Designing a nanobody against a bacterial metal-binding protein

How does a binder grip a helical surface where oily and charged side chains lie side by side? This site on a bacterial metal-binding protein mixes alanines and leucines with glutamates, glutamines and an arginine. Covering the hydrocarbon is generally favorable, but any polar group buried along with it gives up water and needs a new partner.

The target sequence is: MEIDAVKHAGPQTLAALETLLRAVRKHSALVERTPGSFYRKSKAHLHFHEDPAGTFADLKLGAATFTRIRATTPEEQARLLALIEQSLAS

The starting nanobody is: ELQLVESGGGLVQAGGSLTVSCAASGFTVSRSFMHWSRQAPGKERELVATILKAGTTFYADTVKGRFTISRDNAKNTLYLQMNSLKPEDTAMYYCARLALLSPDQDYWGQGTQVTVSG

In silico complex, binder last:
């Protein structure tokens, strides 16, 4: 029960997110360097991780720090897509 | 005053098509995160389709390939074109403007009933 509790989303979680990930991949400003981990201008911008409470994304909304956003349900995923779009508008 | 008014619902045969619309006032549809959801009797409300400010769309797996979300900025109106309708699509269809980090601030229309017989 330590820093290992923040777990990178595994293959099964990423497969369940396929529809969402296909939408994220449409952003040319993002480069997916490993499955579920996206970079903008060579810096980490968005990554997915799993937790006993569900699937989460850490998204850089304009500050140097990440905001954790629940992305377990389709509605939560739709909100995340809108937040990603907002984060990429400069 | 914010207002969302859905219309265009009705009875349609399985395999048929229907377009529902959502006229908005008090805010600009193209500058908002707009959403269609549906709720069948005894079931939880579920996502149908979303359109982002830049025009990117996102669909529930159950409707992908059959439904199309769109908007007409001149009319400040959101649309849902529904093709290849199935009895399972029978539901009250709601449009909404979603508040991204404050879901309790979402604004929902009254809904329009779509009934698919077959």
């Amino acid at each position: 029960m330590e820093i290992d509790a923040v777990k990178h989303a595994g293959p099964q979680t990423l497969a369940a997110l396929e529809t969402l990930l296909r939408a994220v991949r449409k952003h040319s400003a993002l480069v997916e360097r490993t499955p579920g981990s996206f970079y903008r201008k060579s810096k980490a911008h968005l990554h997915f991780h799993e937790d006993p409470a569900g699937t989460f994304a850490d998204l850089k909304l304009g500050a140097a720090t990440f905001t954790r956003i629940r992305a377990t349900t389709p509605e939560e995923q739709a909100r995340l897509l809108a937040l990603i779009e907002q984060s990429l508008a400069s | 005053e914010l207002q969302l008014v859905e219309s265009g619902g009705g009875l349609v045969q399985a395999g048929g098509s229907l377009t529902v619309s959502c006229a908005a006032s008090g805010f600009t549809v193209s500058r908002s995160f707009m959403h269609w959801s549906r709720q069948a009797p005894g079931k939880e409300r579920e996502l149908v389709a979303t359109i982002l400010k830049a025009g990117t769309t996102f669909y529930a797996d159950t409707v992908k390939g059959r439904f199309t979300i769109s908007r007409d900025n001149a009319k400040n109106t959101l649309y849902l074109q529904m093709n290849s309708l199935k009895p399972e699509d029978t539901a009250m269809y709601y449009c909404a403007r979603l508040a991204l980090l404050s879901p309790d601030q979402d604004y929902w229309g009254q809904g329009t009933q779509v009934t698919v017989s077959g």

Every structure here, and every gain, loss or lack of change, is a computational estimate rather than a measurement. Residues are numbered sequentially along each chain, without an antibody numbering scheme.

At the start, the nanobody's CDR2 loop lies against target residues T19 and L20 and the helical stretch from Q77 to E85. CDR1 touches target A82, CDR3 gathers around target R79 and L83, and the framework reaches target T19 and P74. Each round mutates the best design so far, which we call the reference.

1. We begin with F33->L in CDR1, and F58->H and Y59->R in CDR2. The variant is predicted to bind far worse. In the reference, F33 rests on target A82, F58 spans target T19, L20, Q77, A78 and L81, and Y59 only grazes target T19. The variant cannot be placed reliably, so its contacts are unknown, though losing two nonpolar rings from the interface is a plausible cost.

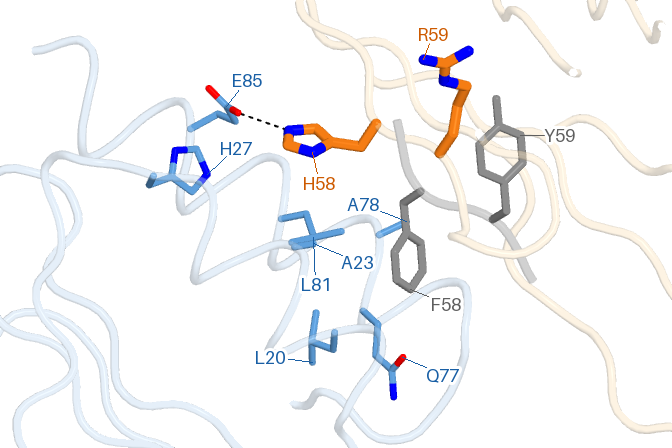
F58->H and Y59->R near target L20, A23, Q77, A78 and L81, with old side chains in gray, new ones in orange and target residues in blue. The close-ups each come from a single predicted structure, whose polar contacts are dashed; a bond that most other predictions lack is treated as absent in the text.

2. The mutations are L52->H in CDR2, and L98->E and L100->A in CDR3. Together they are predicted to be strongly deleterious. The original leucines cover one helix: L52 meets target L81, A82 and E85, L98 meets target R79, and L100 meets target A82 and L83. No dependable binding arrangement emerges. A glutamate could in principle pair with the arginine, but any such attraction apparently fails to offset the lost hydrocarbon.

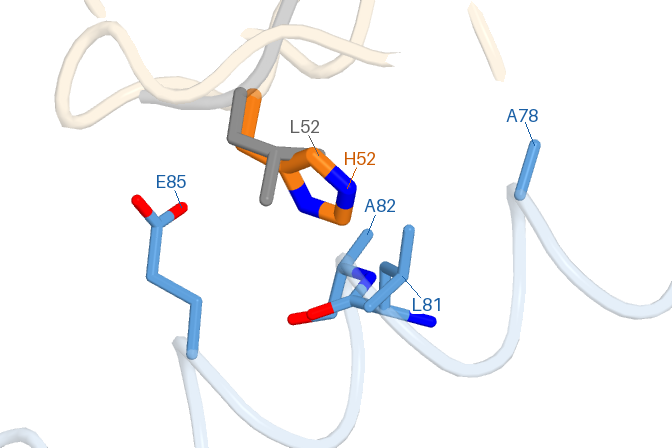
L52->H, laid onto the reference pose, beside target A78, L81, A82 and E85.

3. Combining F33->L, F58->D and L101->I gives what is expected to be a much weaker binder. L101, in CDR3, originally leans on target L83, and the new contacts are too uncertain to describe. Aspartate at 58 is the most drastic change, since it would put a charge where a ring lies against target L20 and L81, but its share cannot be separated.

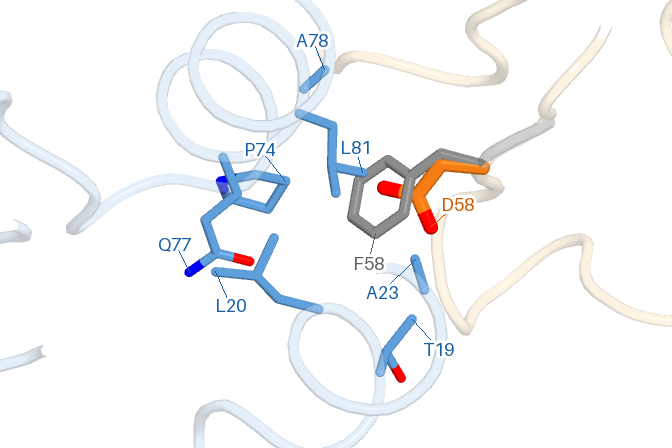
F58->D, laid onto the reference pose, among target T19, L20, Q77, A78 and L81.

4. With L52->K, F58->S and A99->W, the nanobody is predicted to bind far more weakly. In the reference, L52 and F58 both cover target L81, and the backbone of A99 in CDR3 hydrogen-bonds to target R79. The variant has no trustworthy placement. Polar replacements may leave the target leucine poorly covered, and the bulky tryptophan may disturb its loop.

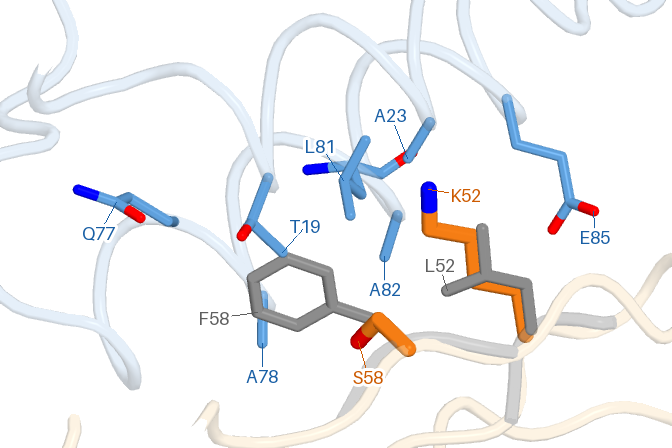
F58->S and L52->K, laid onto the reference pose, with target T19, A78, L81, A82 and E85.

5. This round brings F33->Y, F58->Y and A99->D. The set is predicted to be neutral, and the starting design remains the reference. Y33 keeps target A82 and adds a hydrogen bond to target E85. Y58 retains most of the old packing and hydrogen-bonds to target Q77, while D99 preserves the backbone bond to target R79. New hydrogen bonds need not bring a net gain, perhaps because they replace bonds to water, or because the mutations offset one another.

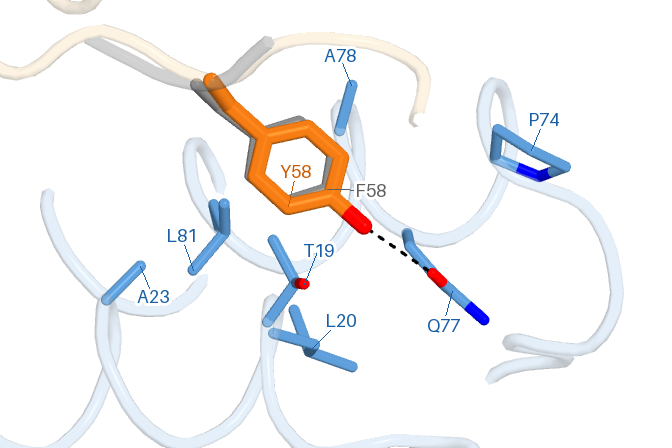
F58->Y among target T19, L20, Q77, A78 and L81.

6. Now take F33->T, F58->G and L100->Q. This variant is predicted to bind much worse, and where it would sit is unclear. Glycine removes the side chain that covers target A78 and L81, while threonine and glutamine replace nonpolar contacts around target A82. The likely problem is a loss of hydrophobic surface across all three loops.

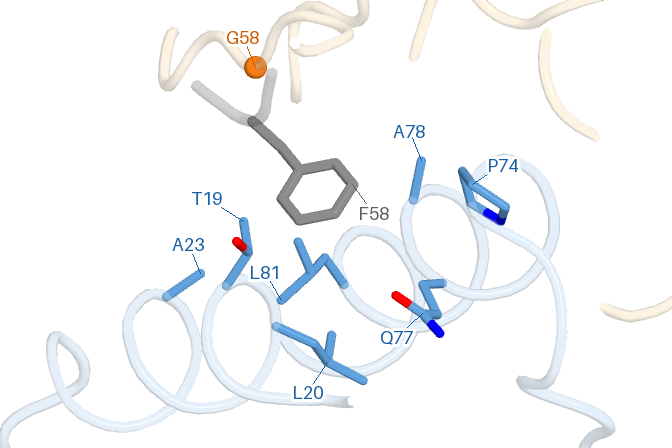
F58->G with target T19, L20, P74, Q77, A78 and L81.

7. The mutations are R31->K, F58->Y and L98->M. The variant is predicted to bind better and becomes the reference, carrying all three forward. Position 31 in CDR1 has no steady target contact with either side chain. Y58 again hydrogen-bonds to target Q77, and M98 reaches target A78 as well as R79. Methionine's flexible, unbranched chain may fit this helix more closely than leucine does, although no mutation is tested alone.

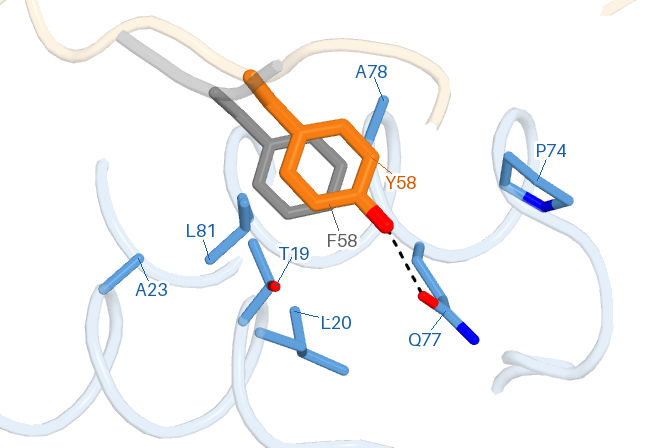
F58->Y beside target T19, L20, Q77, A78 and L81.

8. Here F33->Y and P103->G accompany the reversal M98->L. The combination is predicted to be deleterious. Y33 gains its hydrogen bond to target E85, but L98 no longer reaches target A78, and G103 in CDR3 gives up proline's contact with target R79. Elsewhere, binder Y58 loses packing against target Q77 and A78, and framework hydrogen bonds rearrange. Glycine may loosen the loop, adding to the cost of poorer packing.

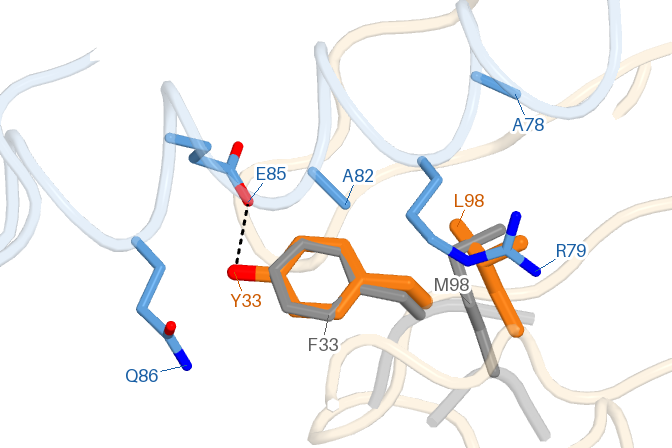
F33->Y and M98->L with target A78, R79, A82 and E85.

9. A single mutation, T56->I in CDR2, gives a design predicted to bind more tightly, and it becomes the reference. Threonine only brushes target E85, whereas isoleucine settles against target A23, K26 and H27, where a helix runs into a loop. In the framework, D61 gains a hydrogen bond to target T19 and K64 gains packing there. The benefit belongs to this one mutation, probably because a larger nonpolar side chain can cover the alanine, the lysine's carbon chain and the histidine ring.

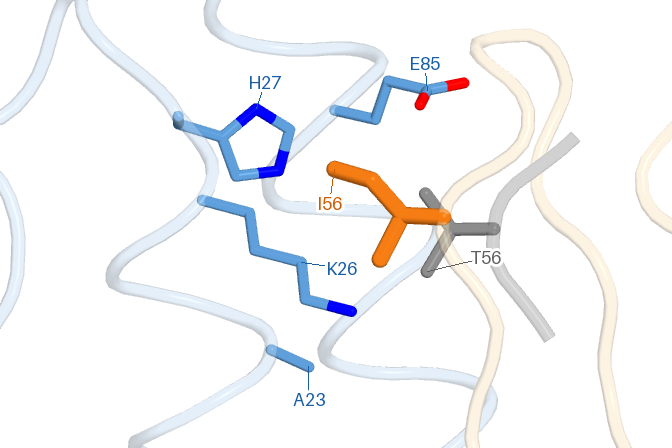
T56->I with target A23, K26, H27 and E85.

10. Next come Y58->N, M98->E and P103->R. The result is expected to be a far weaker binder. In the reference, Y58 packs broadly and hydrogen-bonds to target Q77, while M98 and P103 both lie against target R79. The modelled complex is too uncertain to supply new contacts. Asparagine probably cannot fill the ring's space, and an arginine at 103 may be repelled by the target's own.

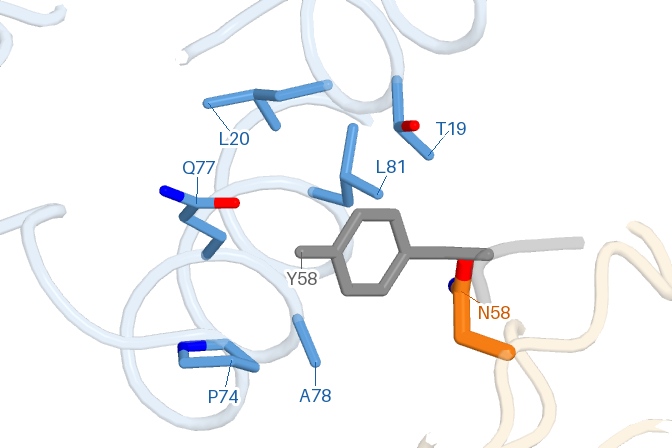
Y58->N among target T19, L20, P74, Q77, A78 and L81.

11. With I56->Q, Y58->V and L100->I, the design is predicted to bind worse. Q56 merely skims target A23, K26 and H27. V58 keeps only target L81 from the tyrosine's contacts, and I100 holds target A82 and L83 but loses Q86. Binder L47 and T50 also come away from target A78. Valine's small footprint suggests that position 58 needs size as well as nonpolar character.

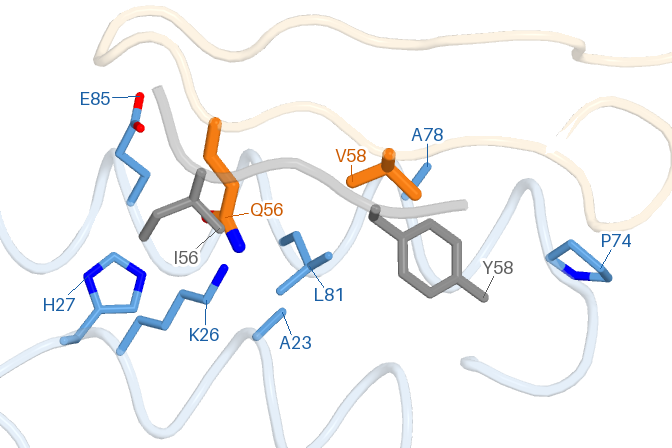
Y58->V and I56->Q with target A23, K26, H27, A78 and L81.

12. The set A54->N, M98->V and L101->F is predicted to be deleterious. N54 in CDR2 keeps the backbone hydrogen bond to target E85 and adds further hydrogen bonding and packing there. F101 rests on target L83, as leucine does. V98, however, loses target A78 and scarcely reaches R79, and binder K64 loses its packing on target T19. The shorter side chain at 98 is a reasonable suspect, though it is not isolated.

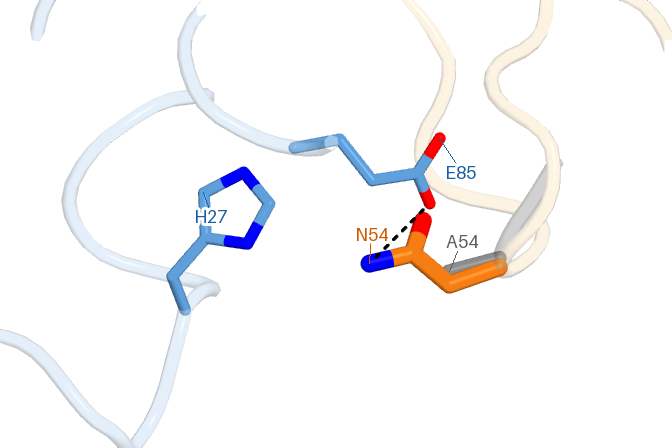
A54->N beside target H27 and E85.

13. On its own, V29->I in CDR1 is predicted to be neutral, and it is not carried forward. Neither side chain makes a lasting contact with the target, so the extra carbon presumably has nothing to cover at the interface.

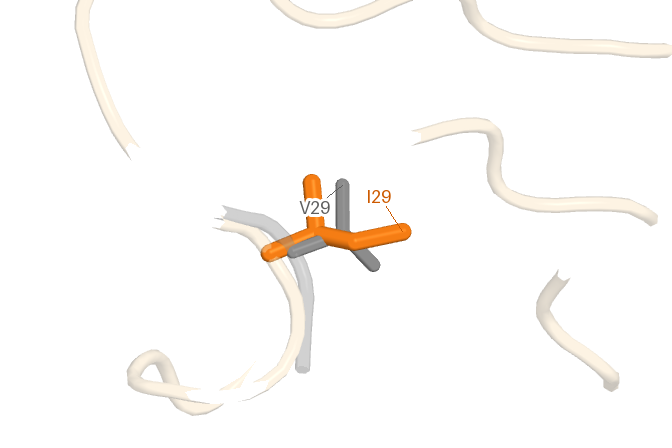
V29->I, with no target residue close enough to be drawn.

14. Three CDR2 mutations come together, K53->G, Y58->N and Y59->M. The variant is predicted to bind much more weakly. G53 still hydrogen-bonds to target E85 through its backbone, and M59 loses only a marginal contact with target T19. The large change is at N58, which has no bond to target Q77 and only faint contact with T19 and L81. Binder L47 and T50 again lose target A78, suggesting that the ring helps seat its neighbors.

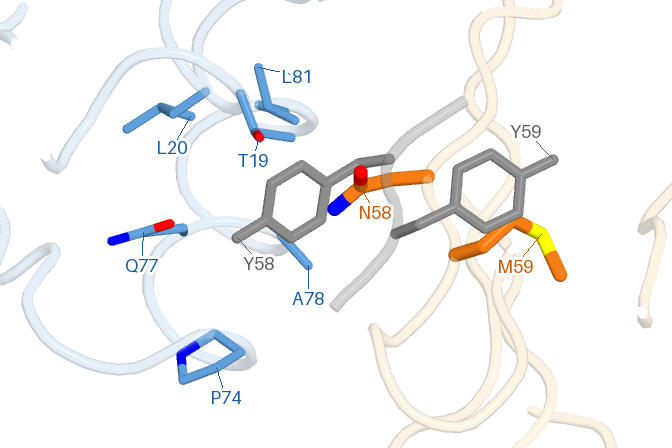
Y58->N and Y59->M with target T19, L20, P74, Q77, A78 and L81.

15. The lone mutation I56->A gives what is expected to be a weaker binder. Alanine loses the contacts with target A23, K26 and H27. Binder Y58 picks up target A23 but lets go of T19, while binder L47 and T50 lose target P74 and A78, respectively. Being nonpolar is apparently not enough at 56, where the side chain also needs reach.

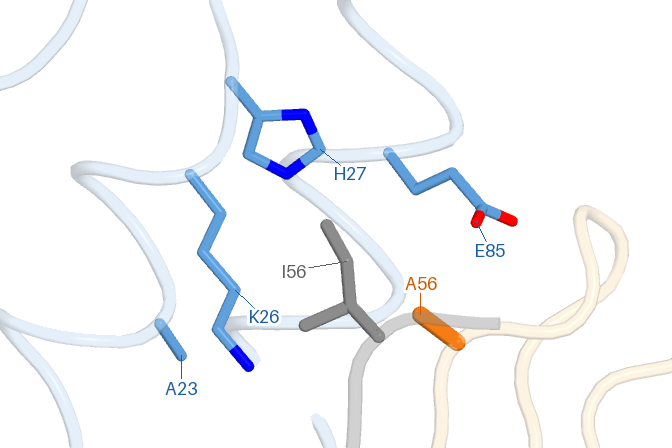
I56->A with target A23, K26, H27 and E85.

16. With L100->W alone, the nanobody is predicted to bind worse. Leucine lies against target A82, L83 and Q86. Tryptophan gives up that packing and makes a backbone hydrogen bond to target R79, while binder A99 loses its own bond to that arginine. The large ring probably does not fit the leucine's place and shifts CDR3.

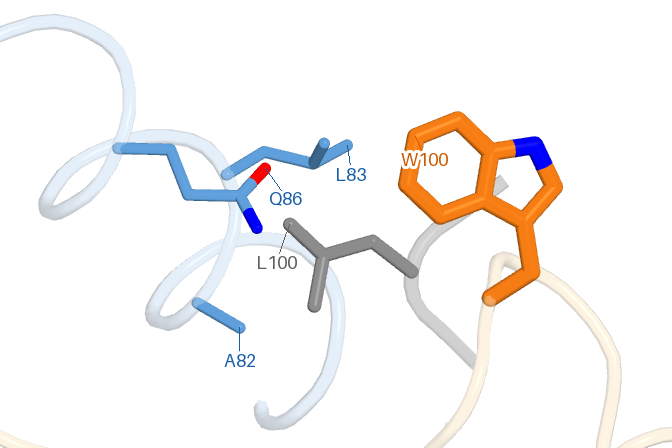
L100->W beside target A82, L83 and Q86.

17. This round combines L52->F, I56->T and Y59->F, which together are predicted to be deleterious. F52 keeps target L81 and A82 but loses E85, and F59 makes no steady target contact. T56 leaves target A23, K26 and H27 for a glancing contact with E85. Binder L47 and Y58 also lose target P74. Undoing the isoleucine probably explains at least part of the loss, given round 9.

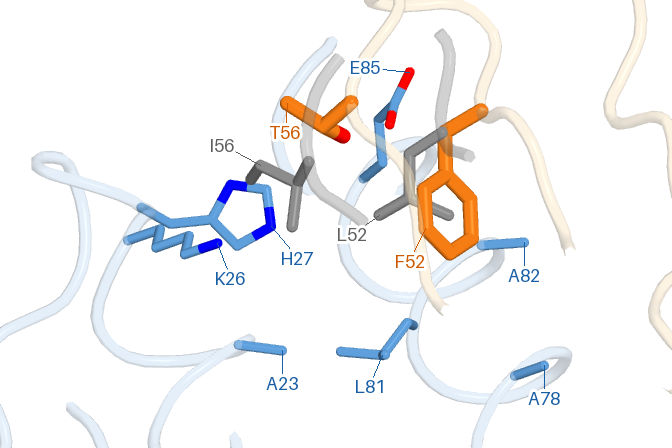
L52->F and I56->T with target A23, K26, H27, L81, A82 and E85.

The best design overall is the one from round 9, carrying R31->K, T56->I, F58->Y and L98->M. It is predicted to bind far better than the starting nanobody, and its interface is modelled with confidence.

Its sequence is: ELQLVESGGGLVQAGGSLTVSCAASGFTVSKSFMHWSRQAPGKERELVATILKAGITYYADTVKGRFTISRDNAKNTLYLQMNSLKPEDTAMYYCARMALLSPDQDYWGQGTQVTVSG

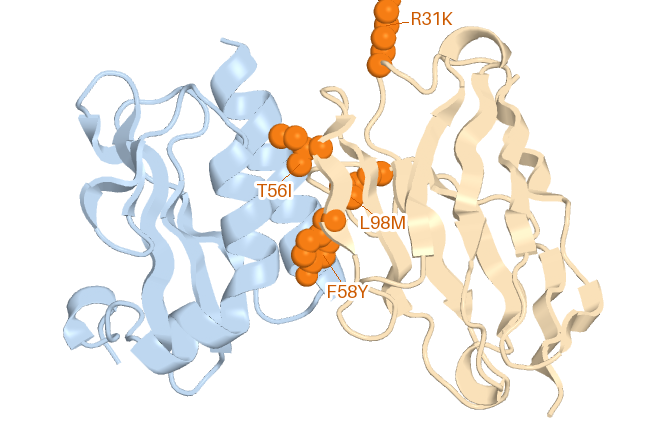
The whole final complex, with the target in pale blue, the binder in pale orange and the side chains that differ from the start as orange spheres.

So what does this target want from a binder? The predictions favor well-fitted nonpolar side chains along its helices. At binder position 58 they favor a tyrosine or phenylalanine ring over target T19, A78 and L81, with tyrosine also bonding to target Q77. At 56 they favor isoleucine, which reaches target A23, K26 and H27, and at 100 they favor leucine against target A82 and L83. Methionine at 98 appears to suit target A78 and R79. The evidence is cleanest at 56 and 100, since 58 and 98 change only alongside other positions.

Around these, the favored design keeps the packing of binder F33, L47, T50, L52, L101 and P103. It also keeps backbone hydrogen bonds to target E85 and R79, framework hydrogen bonds to target T19, and a salt bridge from binder D106 to target R79. The predictions discourage smaller or charged replacements at 58, short or polar ones at 56, tryptophan at 100, and combinations that trade nonpolar contacts for charge. They give little reason to pursue extra hydrogen bonds to target E85 if packing is lost elsewhere.